# Side-chain substitutions in a minibinder against Polyangium archease

The target was archease from Polyangium.

Target sequence: MTPGPNGPRHSFEDHTAEVRLVLCAPTLPELFAEAGRALAELAVGEGTPLPEPTGEPVSISLTSVDRDALLVDWLNELVYHTEVDARAYVTFRFDELDQDHLVAQVRGAEVPGLRPLVKAATLHDVHITEDSNGYSVRVVLDI

Starting binder: GPAERLREVRAVRDEFRDLLYDAREAGSSPERIETLRQILKEIYVVLRAAGGEYAPVYMAAVRAQ

Predicted starting complex, target first:
């Protein structure tokens, strides 16, 4: 884990038919938001600036067995909405976020010709760790 | 087995993802696009009901142990 100075961060580690998303952030809401931004980055193409959101927020409410599962469910909910709405979701406001539950408002922008790379986030070896520098996790994304 | 069924449902999901994306690019009728969207939503209901136990990478790791 890279030491967490200020602000959330992510990176990608490639595998055959998979991408590993590596996240760290000072707080849990920032970790979940950074996860969402990473998905948007993959949807619009690495190196492409994220679009400004338009339109009404989409409300997401999830309850999961623990926070690791919650993060995976969050990512999969975003994949789902990206696919059916043809929008890359780029801003995330959490009304509630705890160890097994979240309520969020998300906004995105239409992406012409969208073909999202990511098919799903998997629970395999997902474990959010917390230390004095913040939160970190690795998530395997199926492409 | 359960792992094989999950792979089959995911393959169907992938097929309908591509059909939806192709329909949008081709400028298909709103009715066809909405039909494909609804089918894809129903497939996701099945995948969500199956839970995280259907992750292909997780199942491979469990079997290797």
């Amino acid at each position: 884990m890279t030491p967490g100075p200020n602000g959330p961060r992510h990176s990608f580690e490639d595998h055959t038919a998979e991408v590993r998303l590596v996240l760290c952030a000072p707080t849990l809401p920032e970790l979940f938001a950074e996860a969402g931004r990473a998905l948007a980055e993959l949807a619009v193409g690495e190196g492409t600036p994220l679009p400004e959101p338009t339109g009404e927020p989409v409300s997401i409410s999830l309850t999961s067995v623990d926070r690791d599962a919650l993060l995976v469910d969050w990512l999969n909910e975003l994949v789902y909405h990206t696919e059916v709405d043809a929008r890359a979701y780029v801003t995330f406001r959490f009304d509630e976020l705890d160890q097994d539950h979240l309520v969020a408002q998300v906004r995105g922008a239409e992406v012409p010709g969208l073909r999202p790379l990511v098919k799903a986030a998997t629970l395999h070896d997902v474990h959010i760790t917390e230390d004095s520098n913040g939160y970190s996790v690795r998530v395997v994304l199926d492409i | 087995g359960p792992a094989e069924r999950l792979r089959e449902v995911r393959a169907v999901r992938d097929e309908f993802r591509d059909l939806l994306y192709d329909a949008r690019e081709a400028g298909s009728s709103p009715e066809r696009i909405e039909t494909l969207r609804q089918i894809l939503k129903e497939i996701y209901v099945v995948l969500r009901a199956a839970g995280g136990e259907y992750a292909p990478v997780y199942m491979a790791a469990v079997r290797a142990q």

Every structure and binding effect described here was predicted by computation, not measured.

## Trial 1: Y44H

Y44H appeared to improve predicted binding greatly. On the binder's second helix, tyrosine had rested against target Y80 and hydrogen-bonded to target E83. The smaller histidine kept the Y80 contact but bonded to and leaned on target E77. The pose shifted, bringing binder R48 over to target T63 and D73, so the gain may have reflected a better overall fit. This design became the incumbent.

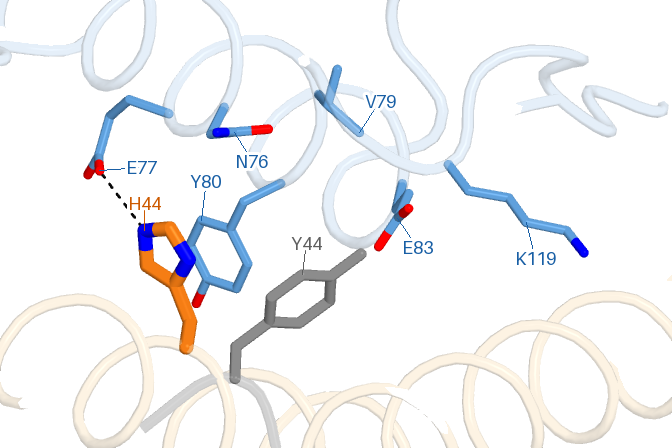
Y44H beside target E77, Y80 and E83, with the old side chain gray, the new one orange and target residues blue. Throughout, dashed lines are the polar contacts of just the one model drawn; the text goes by what most predictions agree on, which may be fewer bonds.

## Trial 2: R63L

As long as R63L was included, the binder was predicted to underperform the incumbent. Near the end of the second helix, arginine had lain against target L123 and made a backbone hydrogen bond with target H124. Leucine found no lasting partner, and binder R37 stopped resting on target V84. Whether the cost came from these losses or from swapping a charge for a hydrophobic group was unclear. The substitution was dropped.

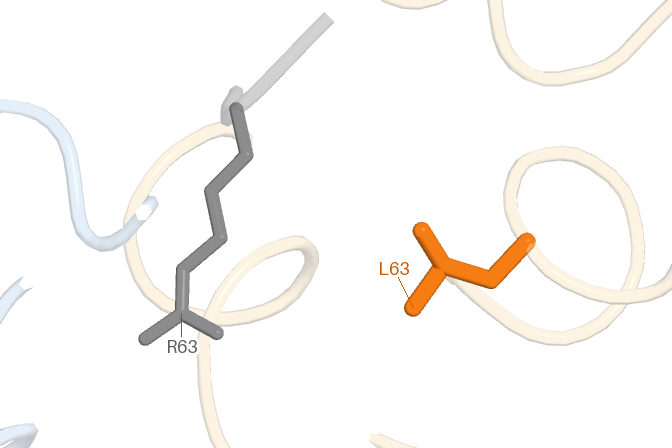
R63L, with the old binder overlaid on the new pose and no target residue near enough to draw.

## Trial 3: M59I and V62Q

With M59I and V62Q in place, the modelled target was engaged about as well as by the incumbent. Both second-helix positions had touched target L123. Glutamine still did, while the shorter, branched isoleucine only grazed it. This patch seemed to tolerate some change in shape and polarity, and the incumbent stayed.

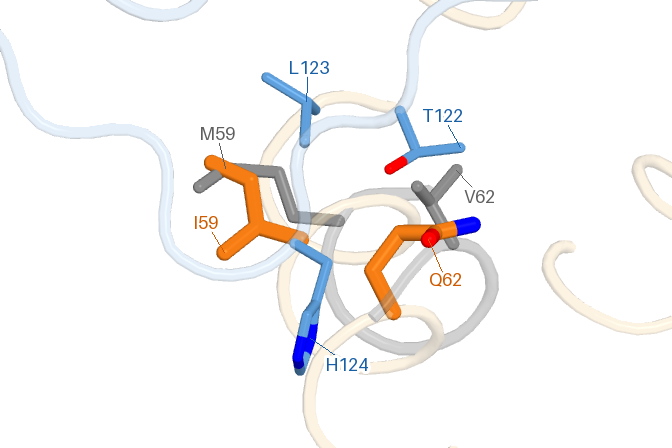
M59I and V62Q near target T122, L123 and H124.

## Trial 4: R63K

R63K appeared to leave predicted binding essentially unchanged. Like leucine, lysine gave up the contacts with target L123 and H124, so their loss alone did not explain trial 2. A positive or simply polar side chain may have been what suited this position. The incumbent kept arginine.

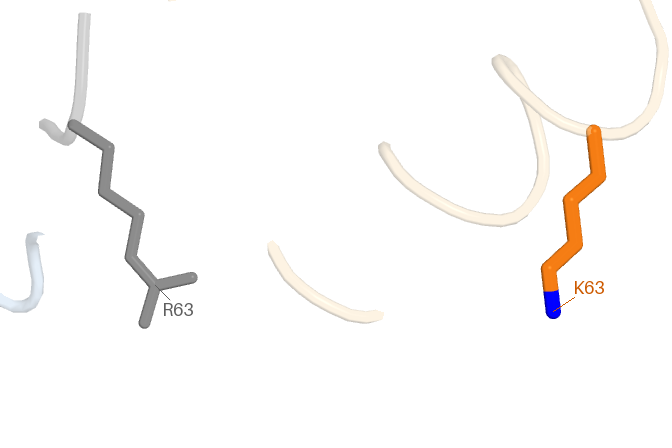
R63K, with the old binder superimposed on the new pose and no target residue within drawing range.

## Trial 5: R13Y and R17L

With R13Y and R17L included, the binder was expected to fall far behind the incumbent. On the first helix, R17 had formed a salt bridge with target E83, lain along target K119 and hydrogen-bonded to the target backbone at P116 and V118. Leucine, lacking charge and side-chain donors, merely touched E83.

Binder R13 had only brushed target K119 and A120, whereas tyrosine reached target Y80 and bonded to E83. The pose moved, and binder D22 lost its salt bridge to target R115. Losing the R17 network was a plausible cause, though either substitution could have contributed. Neither was kept.

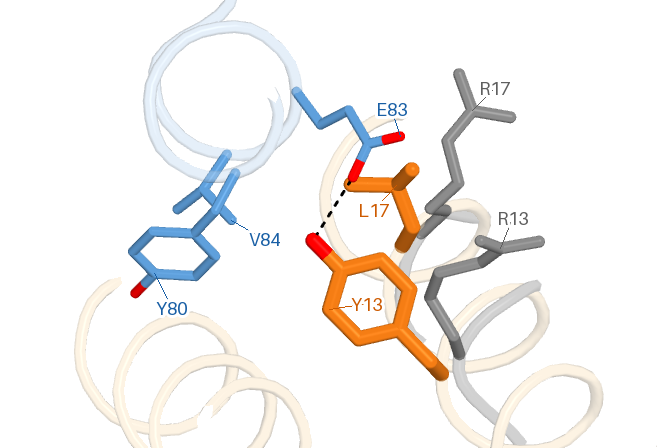
R13Y and R17L near target Y80, E83 and V84, with the old binder overlaid on the new pose.

## Trial 6: E53A

With E53A in place, computed binding matched the incumbent's closely. Neither glutamate nor alanine held a steady target contact from this second-helix position. Binder R48 traded target T63 and D73 for a salt bridge with target E77, suggesting that either acid could serve it. The incumbent stood.

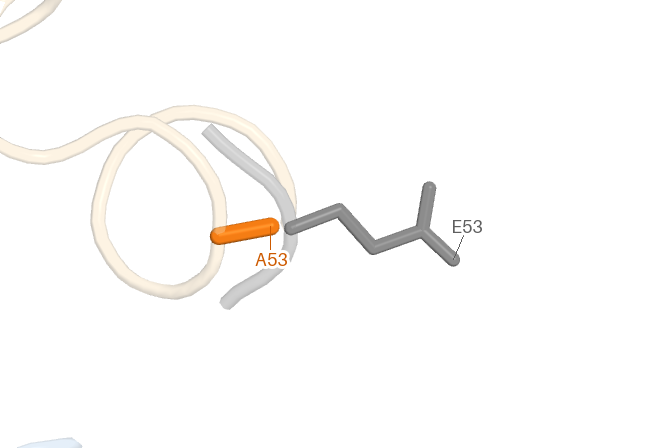
E53A, with no target residue close enough to show.

## Trial 7: R48V and A55D

R48V and A55D together appeared to have no real effect on predicted binding. On the second helix, valine surrendered arginine's bonds to target D73 and the T63 backbone and only skimmed target E77. Aspartate lost alanine's contact with target V65. Meanwhile, binder E53 settled against target N76 and A120, which may have compensated. The pair was not carried forward.

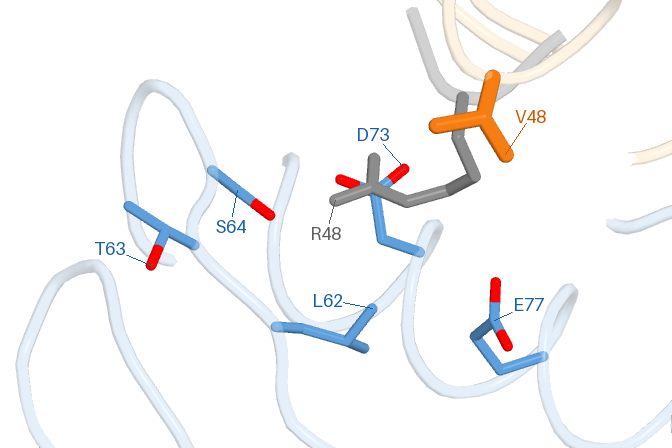
R48V near target T63, D73 and E77.

## Trial 8: R17W and Y21I

As long as it carried R17W and Y21I, the binder was predicted to do far worse than the incumbent. These first-helix substitutions removed both the arginine linking target E83 to the target's P116 and V118 backbone and the ring lying against target R115 and P116. The variant could not be placed reliably on the target, so no new contacts could explain the result. Both were discarded.

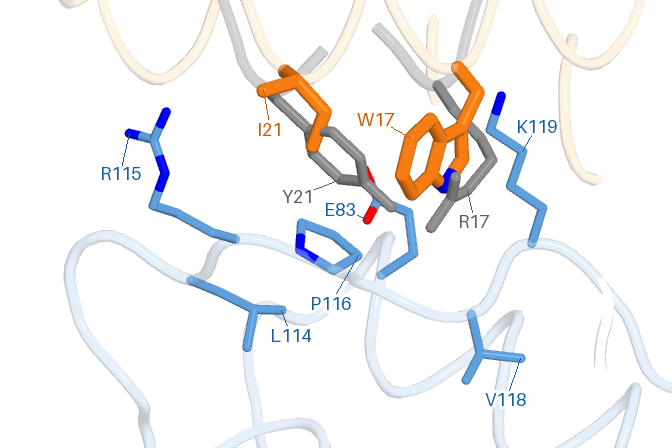
R17W and Y21I with target E83, R115, P116 and V118.

## Trial 9: G51H and R63K

With G51H and R63K in place, the target was predicted to be engaged far better than by the incumbent. Glycine had offered no steady contact from the second helix, whereas histidine hydrogen-bonded to target D73 and sat against target L123. A polar ring can serve an acid and a hydrophobic neighbour at once.

Binder K63 again lacked arginine's contacts. Elsewhere, binder R48 let go of target T63 and D73, and binder R10 gained a salt bridge to target D142. Since R63K alone had been neutral, G51H probably supplied the gain. Both entered the new incumbent.

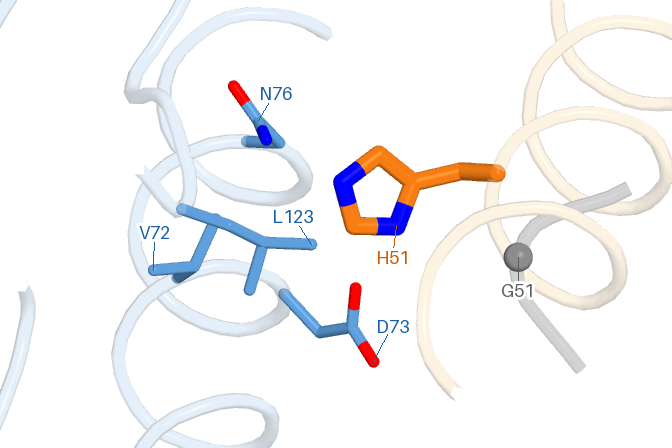
G51H among target V72, D73, N76 and L123.

## Trial 10: K41R

K41R appeared to make little difference to modelled binding. Lysine on the second helix had touched target Y80 and V84, while arginine kept the charge but only the V84 contact. Reaching Y80 from here seemed dispensable, and the incumbent was retained.

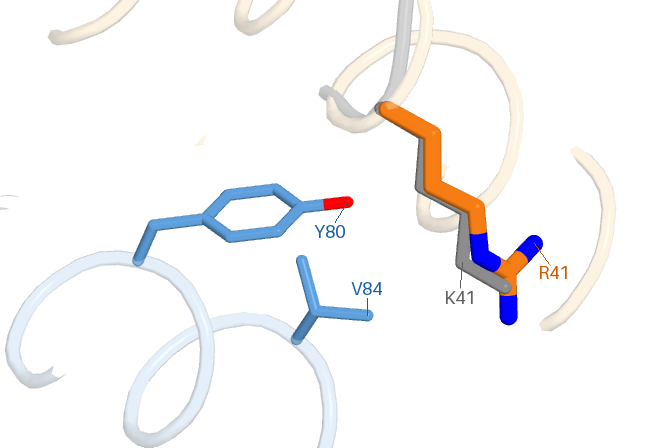
K41R beside target Y80 and V84.

## Trial 11: R24M and R37L

With R24M and R37L included, the binder was expected to track the incumbent closely. First-helix R24 had hydrogen-bonded to the target backbone at E83 and V84, but methionine only brushed target G113. Second-helix R37 had bonded to the V84 backbone and paired with target D85, while leucine retained just a nonpolar contact with V84. These polar bonds apparently added little net benefit, perhaps because water competes for such groups. Neither substitution was adopted.

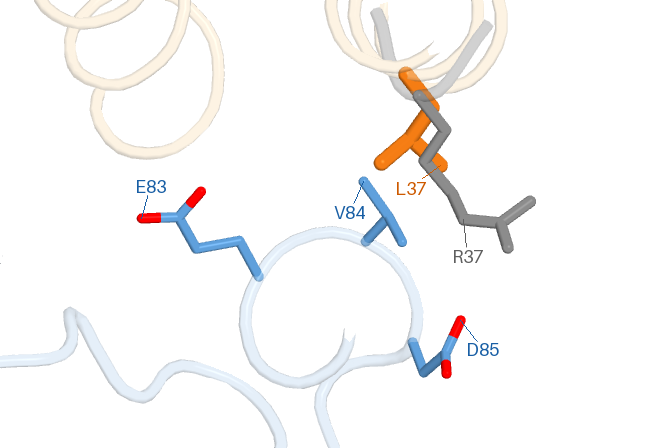
R37L next to target E83, V84 and D85.

## Trial 12: R17E and A55L

With R17E and A55L in place, predicted engagement was far poorer than the incumbent's. Glutamate lost arginine's backbone bonds and set a negative charge beside target E83, and binder Y21 came away from target E83 and P116. Leucine at binder position 55 fitted against target V65, A69 and L123, where alanine had made at most glancing contact. Repulsion and lost bonds likely outweighed any benefit there, although the substitutions were not tested separately. The pair was rejected.

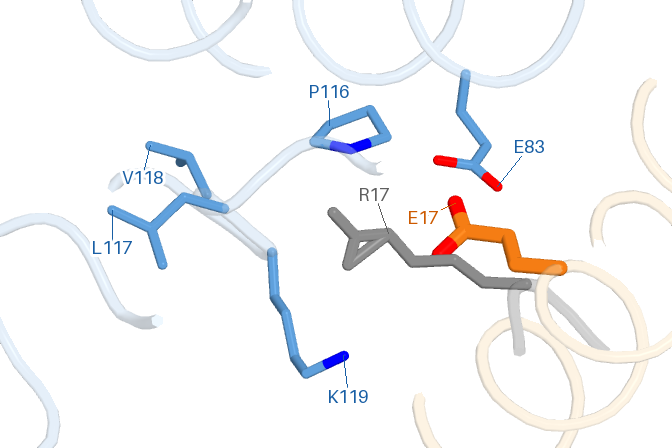
R17E near target E83, P116, V118 and K119.

## Trial 13: R17K and Y58M

R17K and Y58M appeared to impair predicted binding severely. Lysine preserved the salt bridge to target E83 but not the bonds to the target's P116 and V118 backbone, which arginine's broad guanidinium group had reached simultaneously. On the second helix, methionine still touched target L123 but lost tyrosine's hydrogen bond to the target D125 backbone. Binder R10 also lost its bridge to target D142. The result suggested that backbone bonds mattered, without showing which. The incumbent remained.

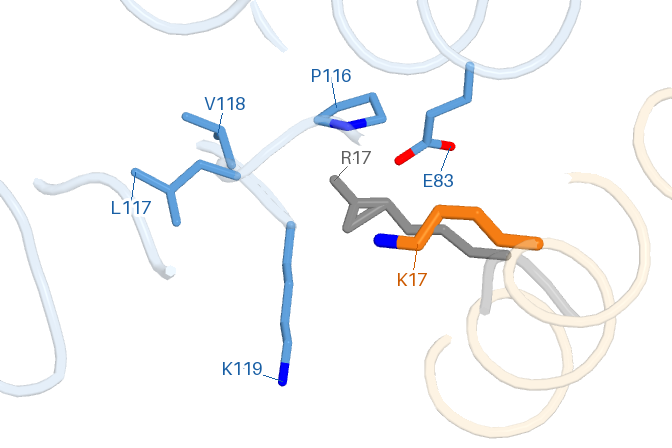
R17K near target E83, P116, V118 and K119.

## Trial 14: L6Y, Y21F, A55S and P56K

As long as L6Y, Y21F, A55S and P56K were included, the binder was predicted to outbind the incumbent. On the first helix, Y6 grazed target A120, where leucine had had no steady partner. Binder F21 kept tyrosine's contacts with target E83, R115 and P116, so these did not need the hydroxyl.

On the second helix, S55 added target A69 to alanine's faint contacts with V65 and L123, and binder K56 met target V65 as proline had. Binder M59 gained contacts with target V65 and D68. Removing proline might have let the helix settle differently, but no single substitution could be credited. All four joined the incumbent.

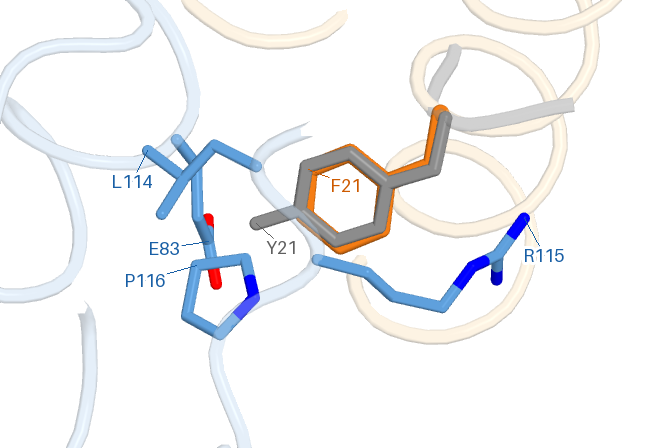
Y21F beside target E83, R115 and P116.

## Trial 15: K41Q

With K41Q in place, the modelled target was held about as well as by the incumbent. Glutamine stayed against target Y80 and released target V84. Together with K41R, this suggested that neither the charge nor either contact alone was essential here. Lysine stayed.

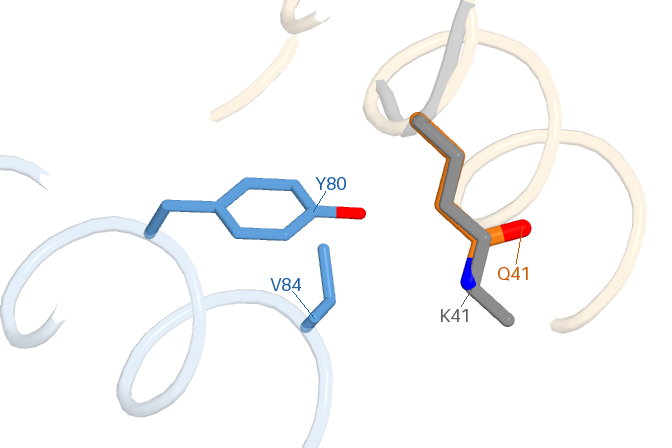
K41Q beside target Y80 and V84.

## Trial 16: R10H

R10H appeared to have no appreciable effect on computed binding. This first-helix position exchanged a salt bridge with target D142 for contact with target K119 and A120, while binder R17 came off K119. The changes may have cancelled out, and the substitution was not kept.

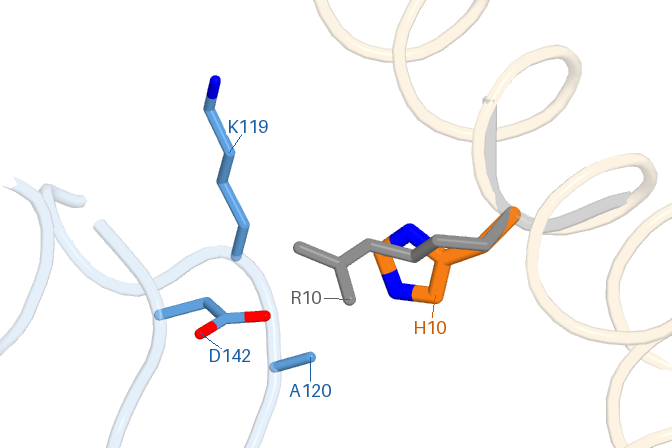
R10H near target K119, A120 and D142.

## The best design and what the target favored

The best design came from trial 14 and was predicted to bind far better than the start. It carried L6Y, Y21F, Y44H, G51H, A55S, P56K and R63K.

Final binder: GPAERYREVRAVRDEFRDLLFDAREAGSSPERIETLRQILKEIHVVLRAAHGEYSKVYMAAVKAQ

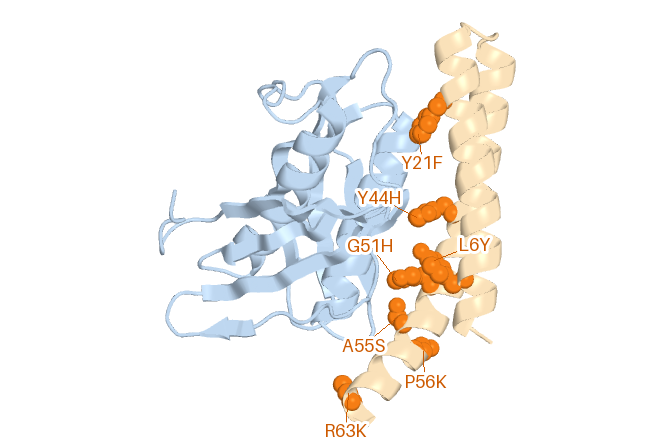
The final complex, with the target pale blue, the binder pale orange and side chains that differ from the start as orange spheres.

On the binder's second helix, the predictions favored compact, hydrogen-bonding rings: H44 against target E77 and Y80, and H51 against target D73 and L123. Beyond them, binder Y54, Y58 and M59 covered the target's L123 and V65 region, with Y58 also bonding to its backbone.

On the first helix, they favored arginine at 17, spanning target E83 and the P116 and V118 backbone, beside an aromatic ring at binder position 21. Binder D18, D22 and E25 paired with target R115 but were never varied. Binder positions 10, 24, 37, 41 and 48 tolerated the replacements tried, despite their visible contacts.

The predictions argued against leucine at binder position 63 and, most strongly, against designs lacking R17. Leucine, tryptophan, glutamate and even lysine there all came with large predicted losses, although each was accompanied by another substitution.